Recognition of a phage tail assembly protein by an antibody Fv

The target, a phage tail assembly protein from Pasteurellaceae: MSNQAVETLKNLRVYTTYQLKHPVDLADGTRLTEINLRRLKGKDLGDFEEKRLDSKHEYQMVKFFVNRLSNLTFEDIDELDGIDINGLTVLIVDLLLEGKPKASES

The starting binder, paired heavy and light variable domains: VH: QITLKESGPTLVKPTQTLTLTCTFSGFSLSTSDFPVSWIRQPPGKALEWLASIFSSDEKDNNPSLKSRLTVTKDTSKNQVVLTMTNMDPVDTATYYCARMNFRSYRGNIFNIWGQGTLVTVSS VL: DIQMTQSPSSLSTSVGDRVTITCRASQDIVVYFAWYQQKPGKAPKLLIYAAKYLQSGVASRFSGSGSGTDFTFTISSLQPEDVATYFCQQGYGDTVTFGQGTKLEIK

Folding the sequences together gives this model.
């Protein structure tokens, strides 16, 4: 399978993409500029509920979902800039609340 | 239907200890994962969070008041109790108990409130 | 301590007008932010959580936006029943802080 075909298959699984404000060099020698996330599934939510995280464990929540929905290791996530962790938090909260009524401007 | 009701004295003298009770109906403190918080409001002023108690008995306190506050729960009576020492006239306020929704992705928010009880601190 | 600075402290406007209230946090609280309505003699009522999501049973004319330090609350078309005091609230980490409130009146 060509590198182009592998990249095409990865993009077909992508539900949303987070663009890093501060790219990082990963331990495997690649430069990370964006994080591609797949859709949430029932198993992801069930496994998260088993952790019984409260509001004091925001980073553990973000780390769980970024690891579960992307190809990043926990170690990769620990190398991200704090601004990007906050951006990912916003994205993860939005994924978890998807389908709830938003207070949108009309 | 879940309801919360504050009870206790409405008049307290300076230096005395205030004890307020929050009684729950419609759910059980022993079997639910619902933190309870105490919040007060001086007449015409902003809300001030006092303390929260979690199902695990973990507690959070307003740092400026933590030496004066004790929060406990009595699961057999379905009650949460606030004790506040060394009351002063500036502590005159309506005291509320509230149920906290504490899921990490929603933050610490208060979706159900008691009706409140006014406590006046006066000689 | 995370301080919440709410603006304006009072506002008088007409039925049908767009109302905007702002709140600034002294540090980054991401989206752990809520808006409350309080009518005289009543406990506060949660309107908006996670900065922009409507609590169940809340009218769609209420909206919220923002993340980080700057947050905005909007009533798209003011109704007579919206006369109240509005409070912002941070719920980040292990503390809770409320704004000083905005008293909204109809003129």
């Amino acid at each position: 399978m060509s590198n182009q075909a592998v990249e095409t298959l990865k993009n077909l699984r992508v539900y949303t993409t987070y663009q890093l404000k501060h790219p990082v060099d990963l331990a495997d020698g690649t430069r990370l500029t964006e994080i591609n996330l797949r859709r949430l599934k029932g198993k992801d939510l069930g496994d998260f509920e088993e952790k019984r995280l409260d509001s004091k464990h925001e980073y553990q929540m973000v780390k769980f979902f970024v690891n579960r929905l992307s190809n990043l290791t926990f170690e990769d996530i620990d190398e991200l800039d704090g601004i990007d962790i906050n951006g990912l938090t916003v994205l993860i909260v939005d994924l978890l609340l998807e389908g709830k009524p938003k207070a949108s401007e009309s | 239907q879940i309801t919360l009701k504050e009870s206790g004295p409405t008049l307290v003298k300076p230096t005395q200890t205030l004890t307020l009770t929050c009684t729950f109906s419609g759910f059980s403190l022993s079997t639910s994962d619902f933190p309870v918080s105490w919040i007060r409001q001086p007449p015409g002023k902003a809300l001030e969070w006092l303390a929260s108690i979690f199902s695990s008995d973990e507690k959070d306190n307003n740092p400026s008041l933590k030496s004066r506050l004790t929060v406990t729960k009595d699961t057999s009576k379905n009650q949460v109790v606030l004790t506040m020492t060394n009351m002063d006239p500036v502590d005159t306020a309506t005291y509320y108990c509230a149920r906290m929704n504490f899921r990490s992705y929603r933050g610490n928010i208060f979706n159900i409130w008691g009706q409140g009880t006014l406590v006046t601190v006066s000689s | 301590d995370i301080q919440m600075t709410q603006s304006p402290s009072s506002l008088s406007t007409s039925v049908g007008d767009r109302v905007t209230i702002t709140c600034r946090a002294s540090q980054d609280i991401v989206v752990y932010f809520a808006w409350y309505q309080q009518k005289p003699g009543k406990a506060p009522k949660l309107l908006i959580y996670a900065a922009k999501y409507l609590q169940s049973g809340v009218a769609s004319r209420f909206s919220g936006s923002g993340s980080g330090t700057d947050f905005t609350f909007t009533i798209s078309s003011l109704q007579p029943e919206d006369v109240a005091t509005y409070f912002c609230q941070q719920g980040y980490g292990d503390t809770v802080t409320f704004g000083q409130g905005t008293k909204l009146e109809i003129k």

All structures and binding outcomes here were computed, and none was measured. Numbering is sequential along each chain. Binder residues are marked heavy or light, and all others are the target's.

The site combined helices and loops. The target's helices presented nonpolar M61, V90, V93, L96 and L97 alongside polar E58, N86, T89 and D94. One loop carried D54, S55 and K56, and another ran from K100 to E105. In the starting model, the heavy chain met the first loop and reached the helices through CDR-H3, while the light chain lay along the helices and the second loop.

Mutant 1. Light V31A/Y32V changed a CDR-L1 valine that rested on target V90 and V93 and a tyrosine that lay against target E58 and T89. The pair was predicted to disfavor binding strongly, and the starting design was kept. The mutant could not be placed reliably on the target. Both swaps shortened side chains and probably removed useful packing, but their effects could not be separated.

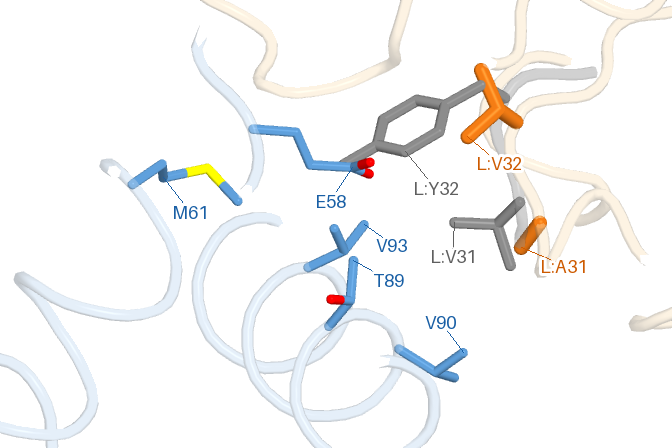
Light V31A/Y32V, with the old side chains in gray, the new in orange, and target E58, M61, T89, V90 and V93 in blue. In every panel, a dashed line is a polar contact in that particular model; the discussion ignores those that don't recur across predictions.

Mutant 2. Heavy R103Q/S104P replaced a CDR-H3 arginine salt-bridged to target E49 and a serine touching target D54. Following these swaps, the complex showed improved predicted binding, and the mutant became the best design so far. The glutamine gave up the salt bridge and only grazed target S55, but the proline nestled against F48, L53, D54 and M61. Its compact ring plausibly suited this largely nonpolar patch and stiffened the loop, although neither swap was tried alone.

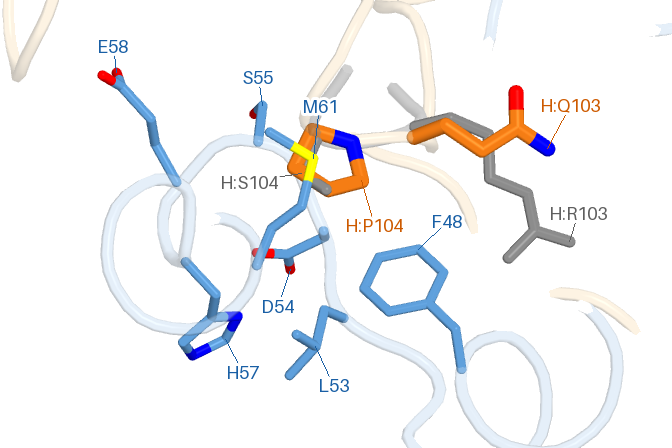
Heavy R103Q/S104P near target F48, L53, D54, S55 and M61.

Mutant 3. Heavy P104S took that proline away from its patch. With it came light V31P/G91S, at the valine on target V90 and V93 and a CDR-L3 glycine without lasting target contact. The computed verdict was strongly unfavorable, and the swaps were dropped. No dependable binding arrangement emerged. Because the starting design had accommodated serine at heavy 104, the light swaps probably contributed, perhaps by straining their loops.

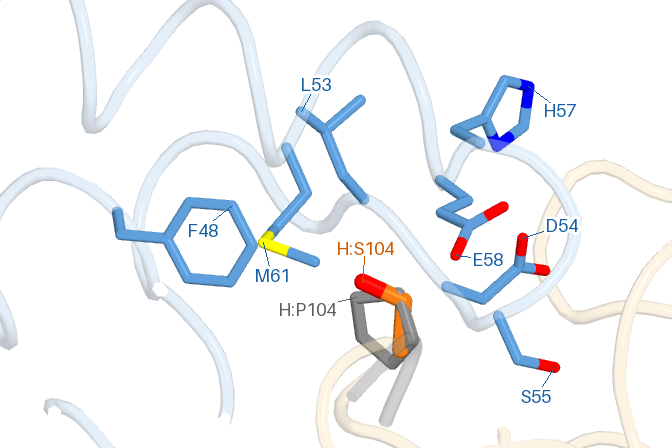
Heavy P104S beside target F48, L53, D54 and M61.

Mutant 4. Light D28I replaced a CDR-L1 aspartate hydrogen-bonded to target N86. With it in place, the binder was predicted roughly to match the best design so far, which was retained. The isoleucine merely brushed target I83 and N86. The lost bond seemed to be worth little, as is common where water competes for polar groups.

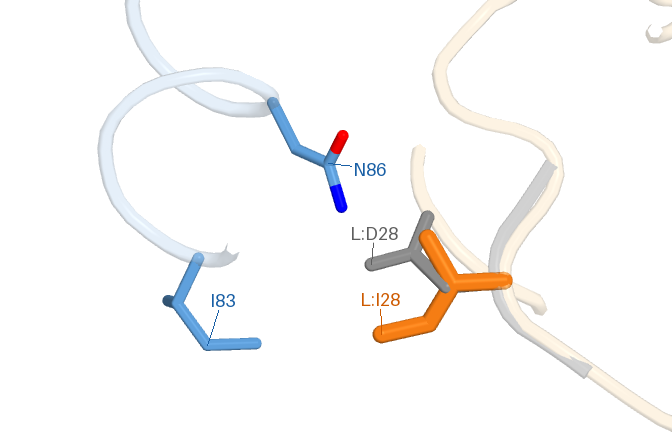
Light D28I beside target I83 and N86.

Mutant 5. Heavy R99H changed a CDR-H3 arginine that scarcely reached target S106. Its companion, light Y53V, changed a CDR-L2 tyrosine that hydrogen-bonded to target D94 and E98 and lay on L97 and E98. Prediction placed the mutant far below the best design so far, and it was set aside. Its position on the target was uncertain. Valine lacks tyrosine's reach and hydroxyl, a plausible cause, though the heavy swap may also have disturbed the base of CDR-H3.

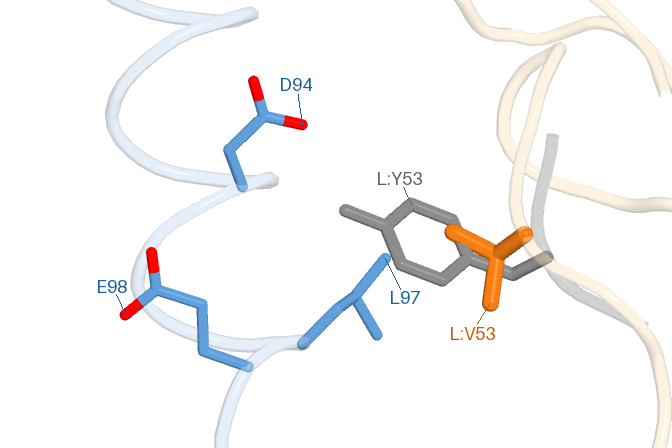
Light Y53V with target D94, L97 and E98.

Mutant 6. Heavy P104N changed only the proline seated on target F48, L53, D54 and M61. This binder was expected to bind less avidly than the best design so far, so proline stayed. The asparagine kept only glancing contact with target F48 and M61, and the binder shifted. Contacts gained elsewhere, including a backbone hydrogen bond from light K52 to target A103, did not compensate. A polar amide apparently fitted the patch less well than the ring.

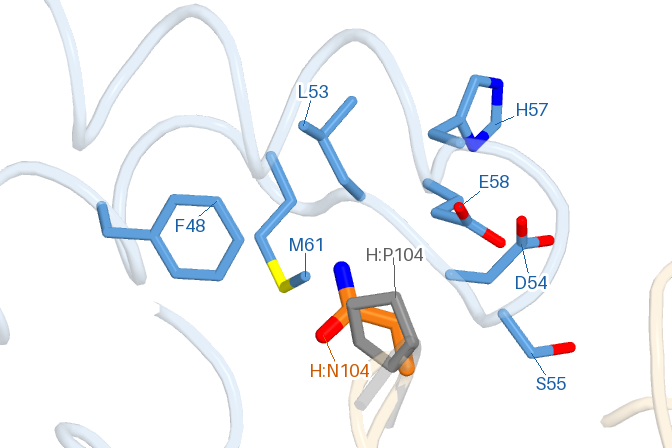
Heavy P104N among target F48, L53, D54 and M61.

Mutant 7. Light V31A/Y32R altered the valine on target V90 and V93 and the tyrosine on target E58 and T89. These swaps were predicted to disfavor binding and were not kept. The arginine formed a salt bridge with target E58 but left T89, and the alanine hardly reached V90. The binder moved, and light D28 lost its bond to target N86. The new charge pair seemingly could not replace close packing on the helices.

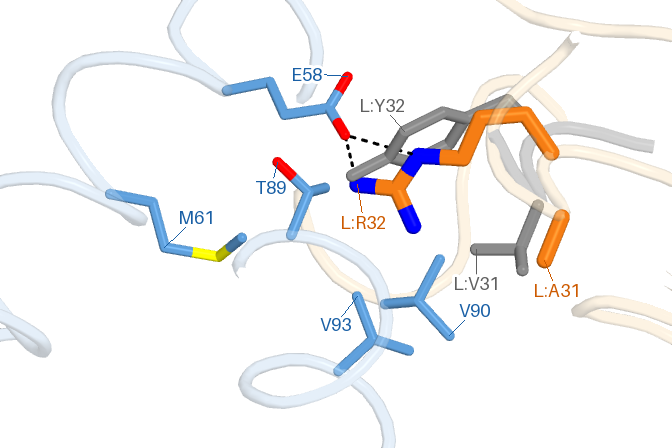
Light V31A/Y32R with target E58, T89, V90 and V93.

Mutant 8. Heavy F54L changed a CDR-H2 ring lying against target K56. Alongside it, light V31W/Y49E changed the valine on target V90 and V93 and a framework tyrosine that touched L97 and hydrogen-bonded to E105. Following these swaps, predicted binding was severely impaired, and none was retained. No trustworthy complex was obtained. Crowding by tryptophan, a charge beside nonpolar target L97 and loss of the heavy chain ring were all possible causes.

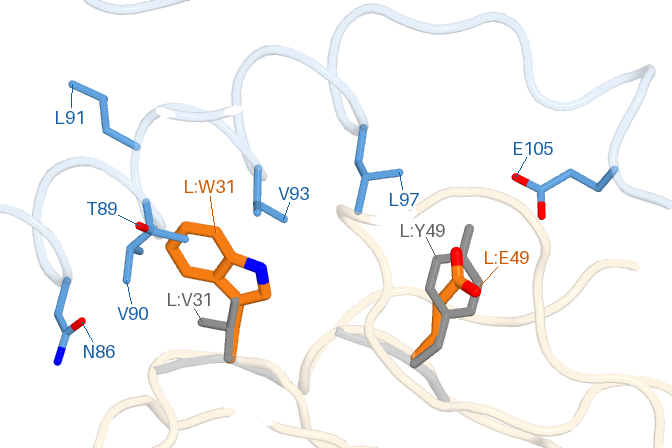
Light V31W/Y49E, superimposed on the earlier design's pose, with target V90, V93, L97 and E105.

Mutant 9. Heavy F102H replaced a CDR-H3 phenylalanine resting on target D54. The computed verdict was favorable, and this became the best design so far. Histidine preserved that contact, and its backbone gained a hydrogen bond to the backbone of target S55. The smaller, more polar ring may have let the two loops settle together.

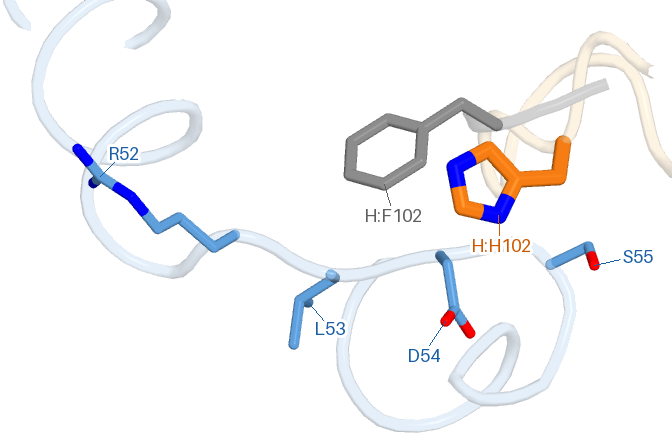
Heavy F102H beside target R52, L53, D54 and S55.

Mutant 10. Heavy F34Y added a hydroxyl to a CDR-H1 residue with no persistent target contact. With it in place, the modelled binder appeared about equal to the best design so far, and the swap was not adopted. The tyrosine likewise found no steady partner, and a new contact between heavy I2 and target S106 brought no evident benefit.

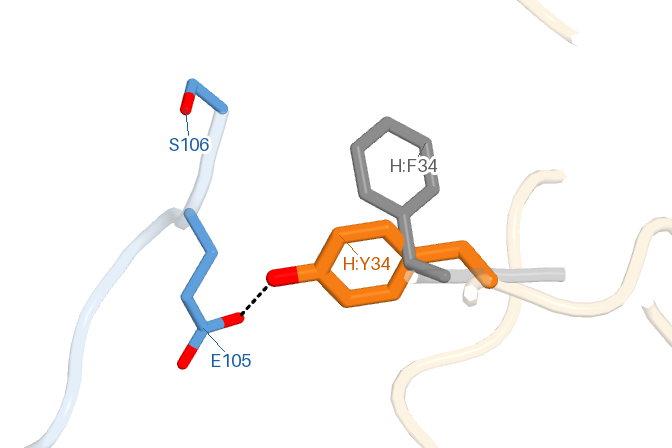
Heavy F34Y with target E105 and S106.

Mutant 11. Heavy P104Y and light D28H replaced the proline on target F48, L53, D54 and M61 and the aspartate bonded to N86. Prediction put the pair far below the best design so far, and both were discarded. The histidine lay against target N86 without the bond, while the tyrosine reached F48, M61 and L96 but left L53 and D54. Heavy H102 lost its backbone bond to target S55, and heavy Y105 lost contact with M61. The bulky ring probably displaced its neighbors, although the light swap could have contributed.

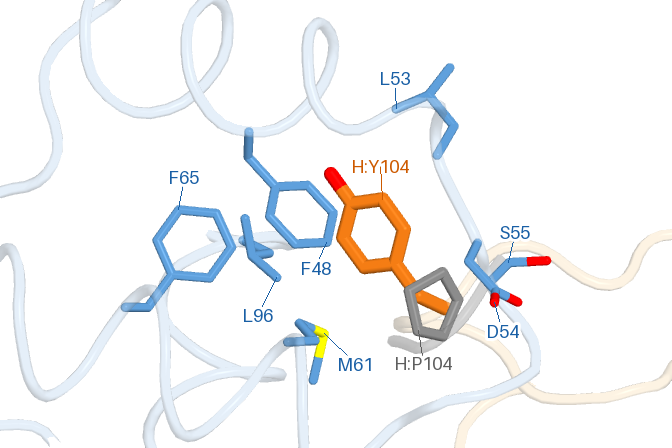
Heavy P104Y among target F48, L53, D54, M61 and L96.

Mutant 12. Heavy R106K/N111D changed a CDR-H3 arginine close to the similarly charged target K100 and an asparagine with no regular target contact. Light V30I accompanied them, at a CDR-L1 valine on target N86 and T89. This binder was expected to bind more avidly than the best design so far and took its place. The lysine skimmed target L97 and avoided K100, the aspartate remained out of contact, and the isoleucine kept the valine's partners. Reduced repulsion or fuller packing could explain the gain, but no single swap could be credited.

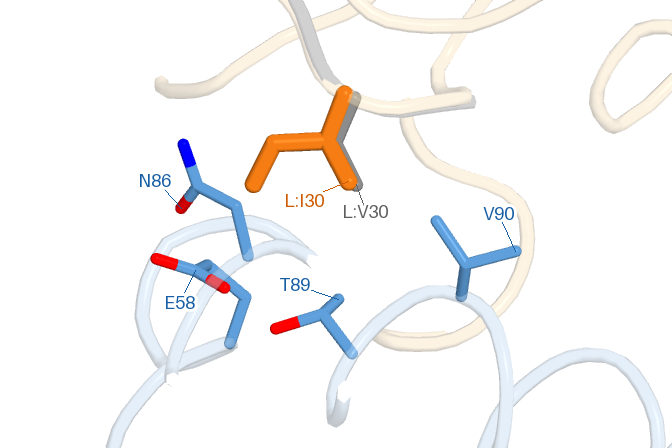
Light V30I near target E58, N86, T89 and V90.

Mutant 13. Heavy P104K again replaced only the proline on target F48, L53, D54 and M61. The swap was predicted to disfavor binding strongly and was rejected. Lysine ran along target L53, D54 and S55 and hydrogen-bonded to the L53 backbone, but left F48 and M61. Heavy H102 lost its hold on target D54 and S55, and heavy Y105 came away from V93. A long, charged chain apparently both missed the nonpolar patch and unsettled the surrounding loop.

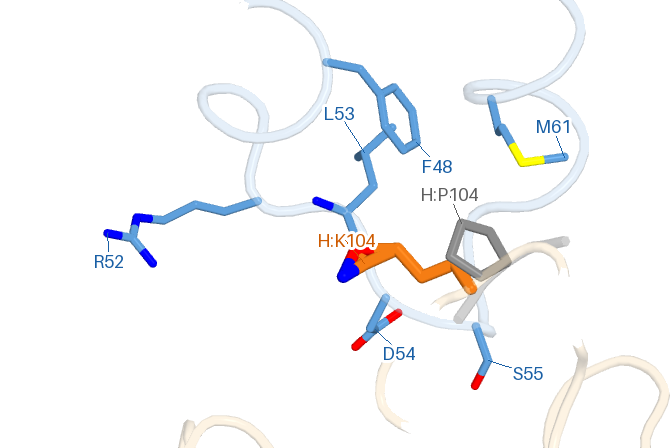
Heavy P104K with target F48, L53, D54, S55 and M61.

Mutant 14. Heavy Y105M changed the CDR-H3 tyrosine spanning target M61, V93, L96 and L97. It came with light Y49M/S56R, at the tyrosine on target L97 and a CDR-L2 serine without stable contact. Following these swaps, the complex showed greatly impaired predicted binding, and they were not carried forward. Heavy M105 touched a broad surface that included target V62, F65 and I92, but neither new light residue engaged the target. Heavy P104 lost target L53 and D54, and heavy H102 lost its bond to S55. The tyrosines may have helped hold the interface in register, though their separate roles were unresolved.

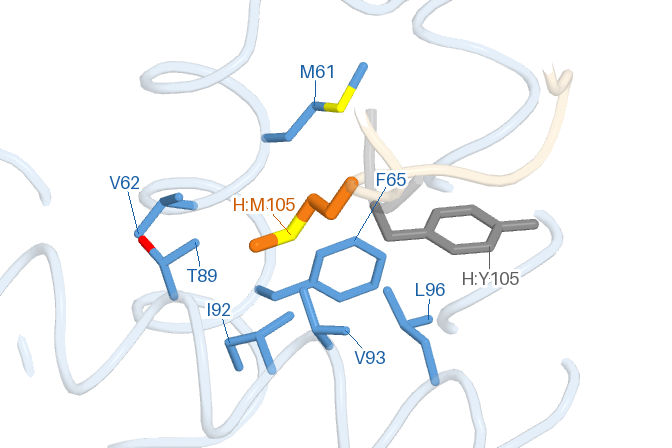
Heavy Y105M among target M61, V62, F65, I92, V93 and L96.

Mutant 15. Heavy P35A replaced a CDR-H1 proline that made no sustained contact with the target. The predicted verdict was favorable, and the swap was kept. The alanine made no such contact either, but the backbone of light G93 gained a hydrogen bond to target S55. Local contacts did not explain the result, and an indirect adjustment of the loops was one possibility.

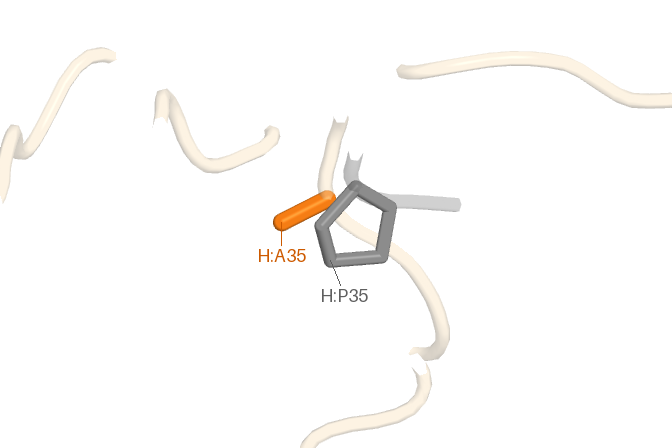
Heavy P35A, with no target residue near enough to be drawn.

The best design overall carried heavy P35A/F102H/R103Q/S104P/R106K/N111D and light V30I. Its interface was modelled with confidence, and it was predicted to bind far better than the start.

Its sequence: VH: QITLKESGPTLVKPTQTLTLTCTFSGFSLSTSDFAVSWIRQPPGKALEWLASIFSSDEKDNNPSLKSRLTVTKDTSKNQVVLTMTNMDPVDTATYYCARMNHQPYKGNIFDIWGQGTLVTVSS VL: DIQMTQSPSSLSTSVGDRVTITCRASQDIIVYFAWYQQKPGKAPKLLIYAAKYLQSGVASRFSGSGSGTDFTFTISSLQPEDVATYFCQQGYGDTVTFGQGTKLEIK

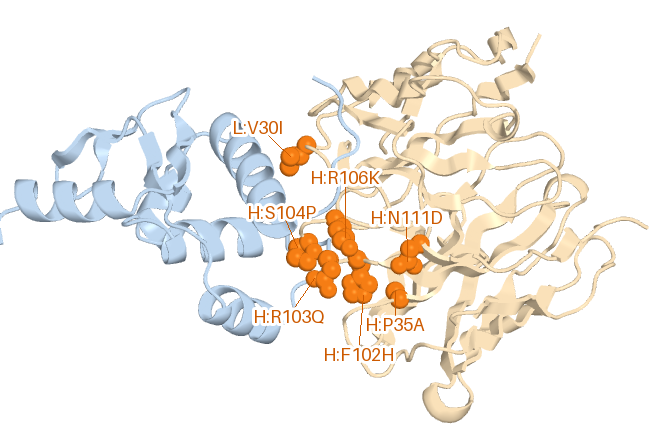
The whole final complex, with the target pale blue, the binder pale orange and the side chains that differ from the start as orange spheres.

The predictions favored a CDR-H3 that joined the target's nonpolar helical surface to its L53–S55 loop. The clearest preferences were compact proline at heavy 104, against target F48 and M61, and histidine at heavy 102, with its backbone bonded to S55. Combined swaps gave less direct support to tyrosines at heavy 105, light 49 and light 53 around target L97, tyrosine at light 32, and branched nonpolar residues at light 30 and 31. Away from direct contact, alanine was preferred to proline at heavy 35. Salt bridges from heavy E58 and heavy D60 to target K56, and backbone bonds from the light chain to target P101 and A103, also featured in the final model, though those binder residues were never swapped.

The predictions disfavored polar, charged or bulky replacements at heavy 104, and every combination that removed light V31 or an interface tyrosine. They may also have favored keeping positive charge away from target K100. A new salt bridge or a wider spread of contacts did not help when the established packing was lost.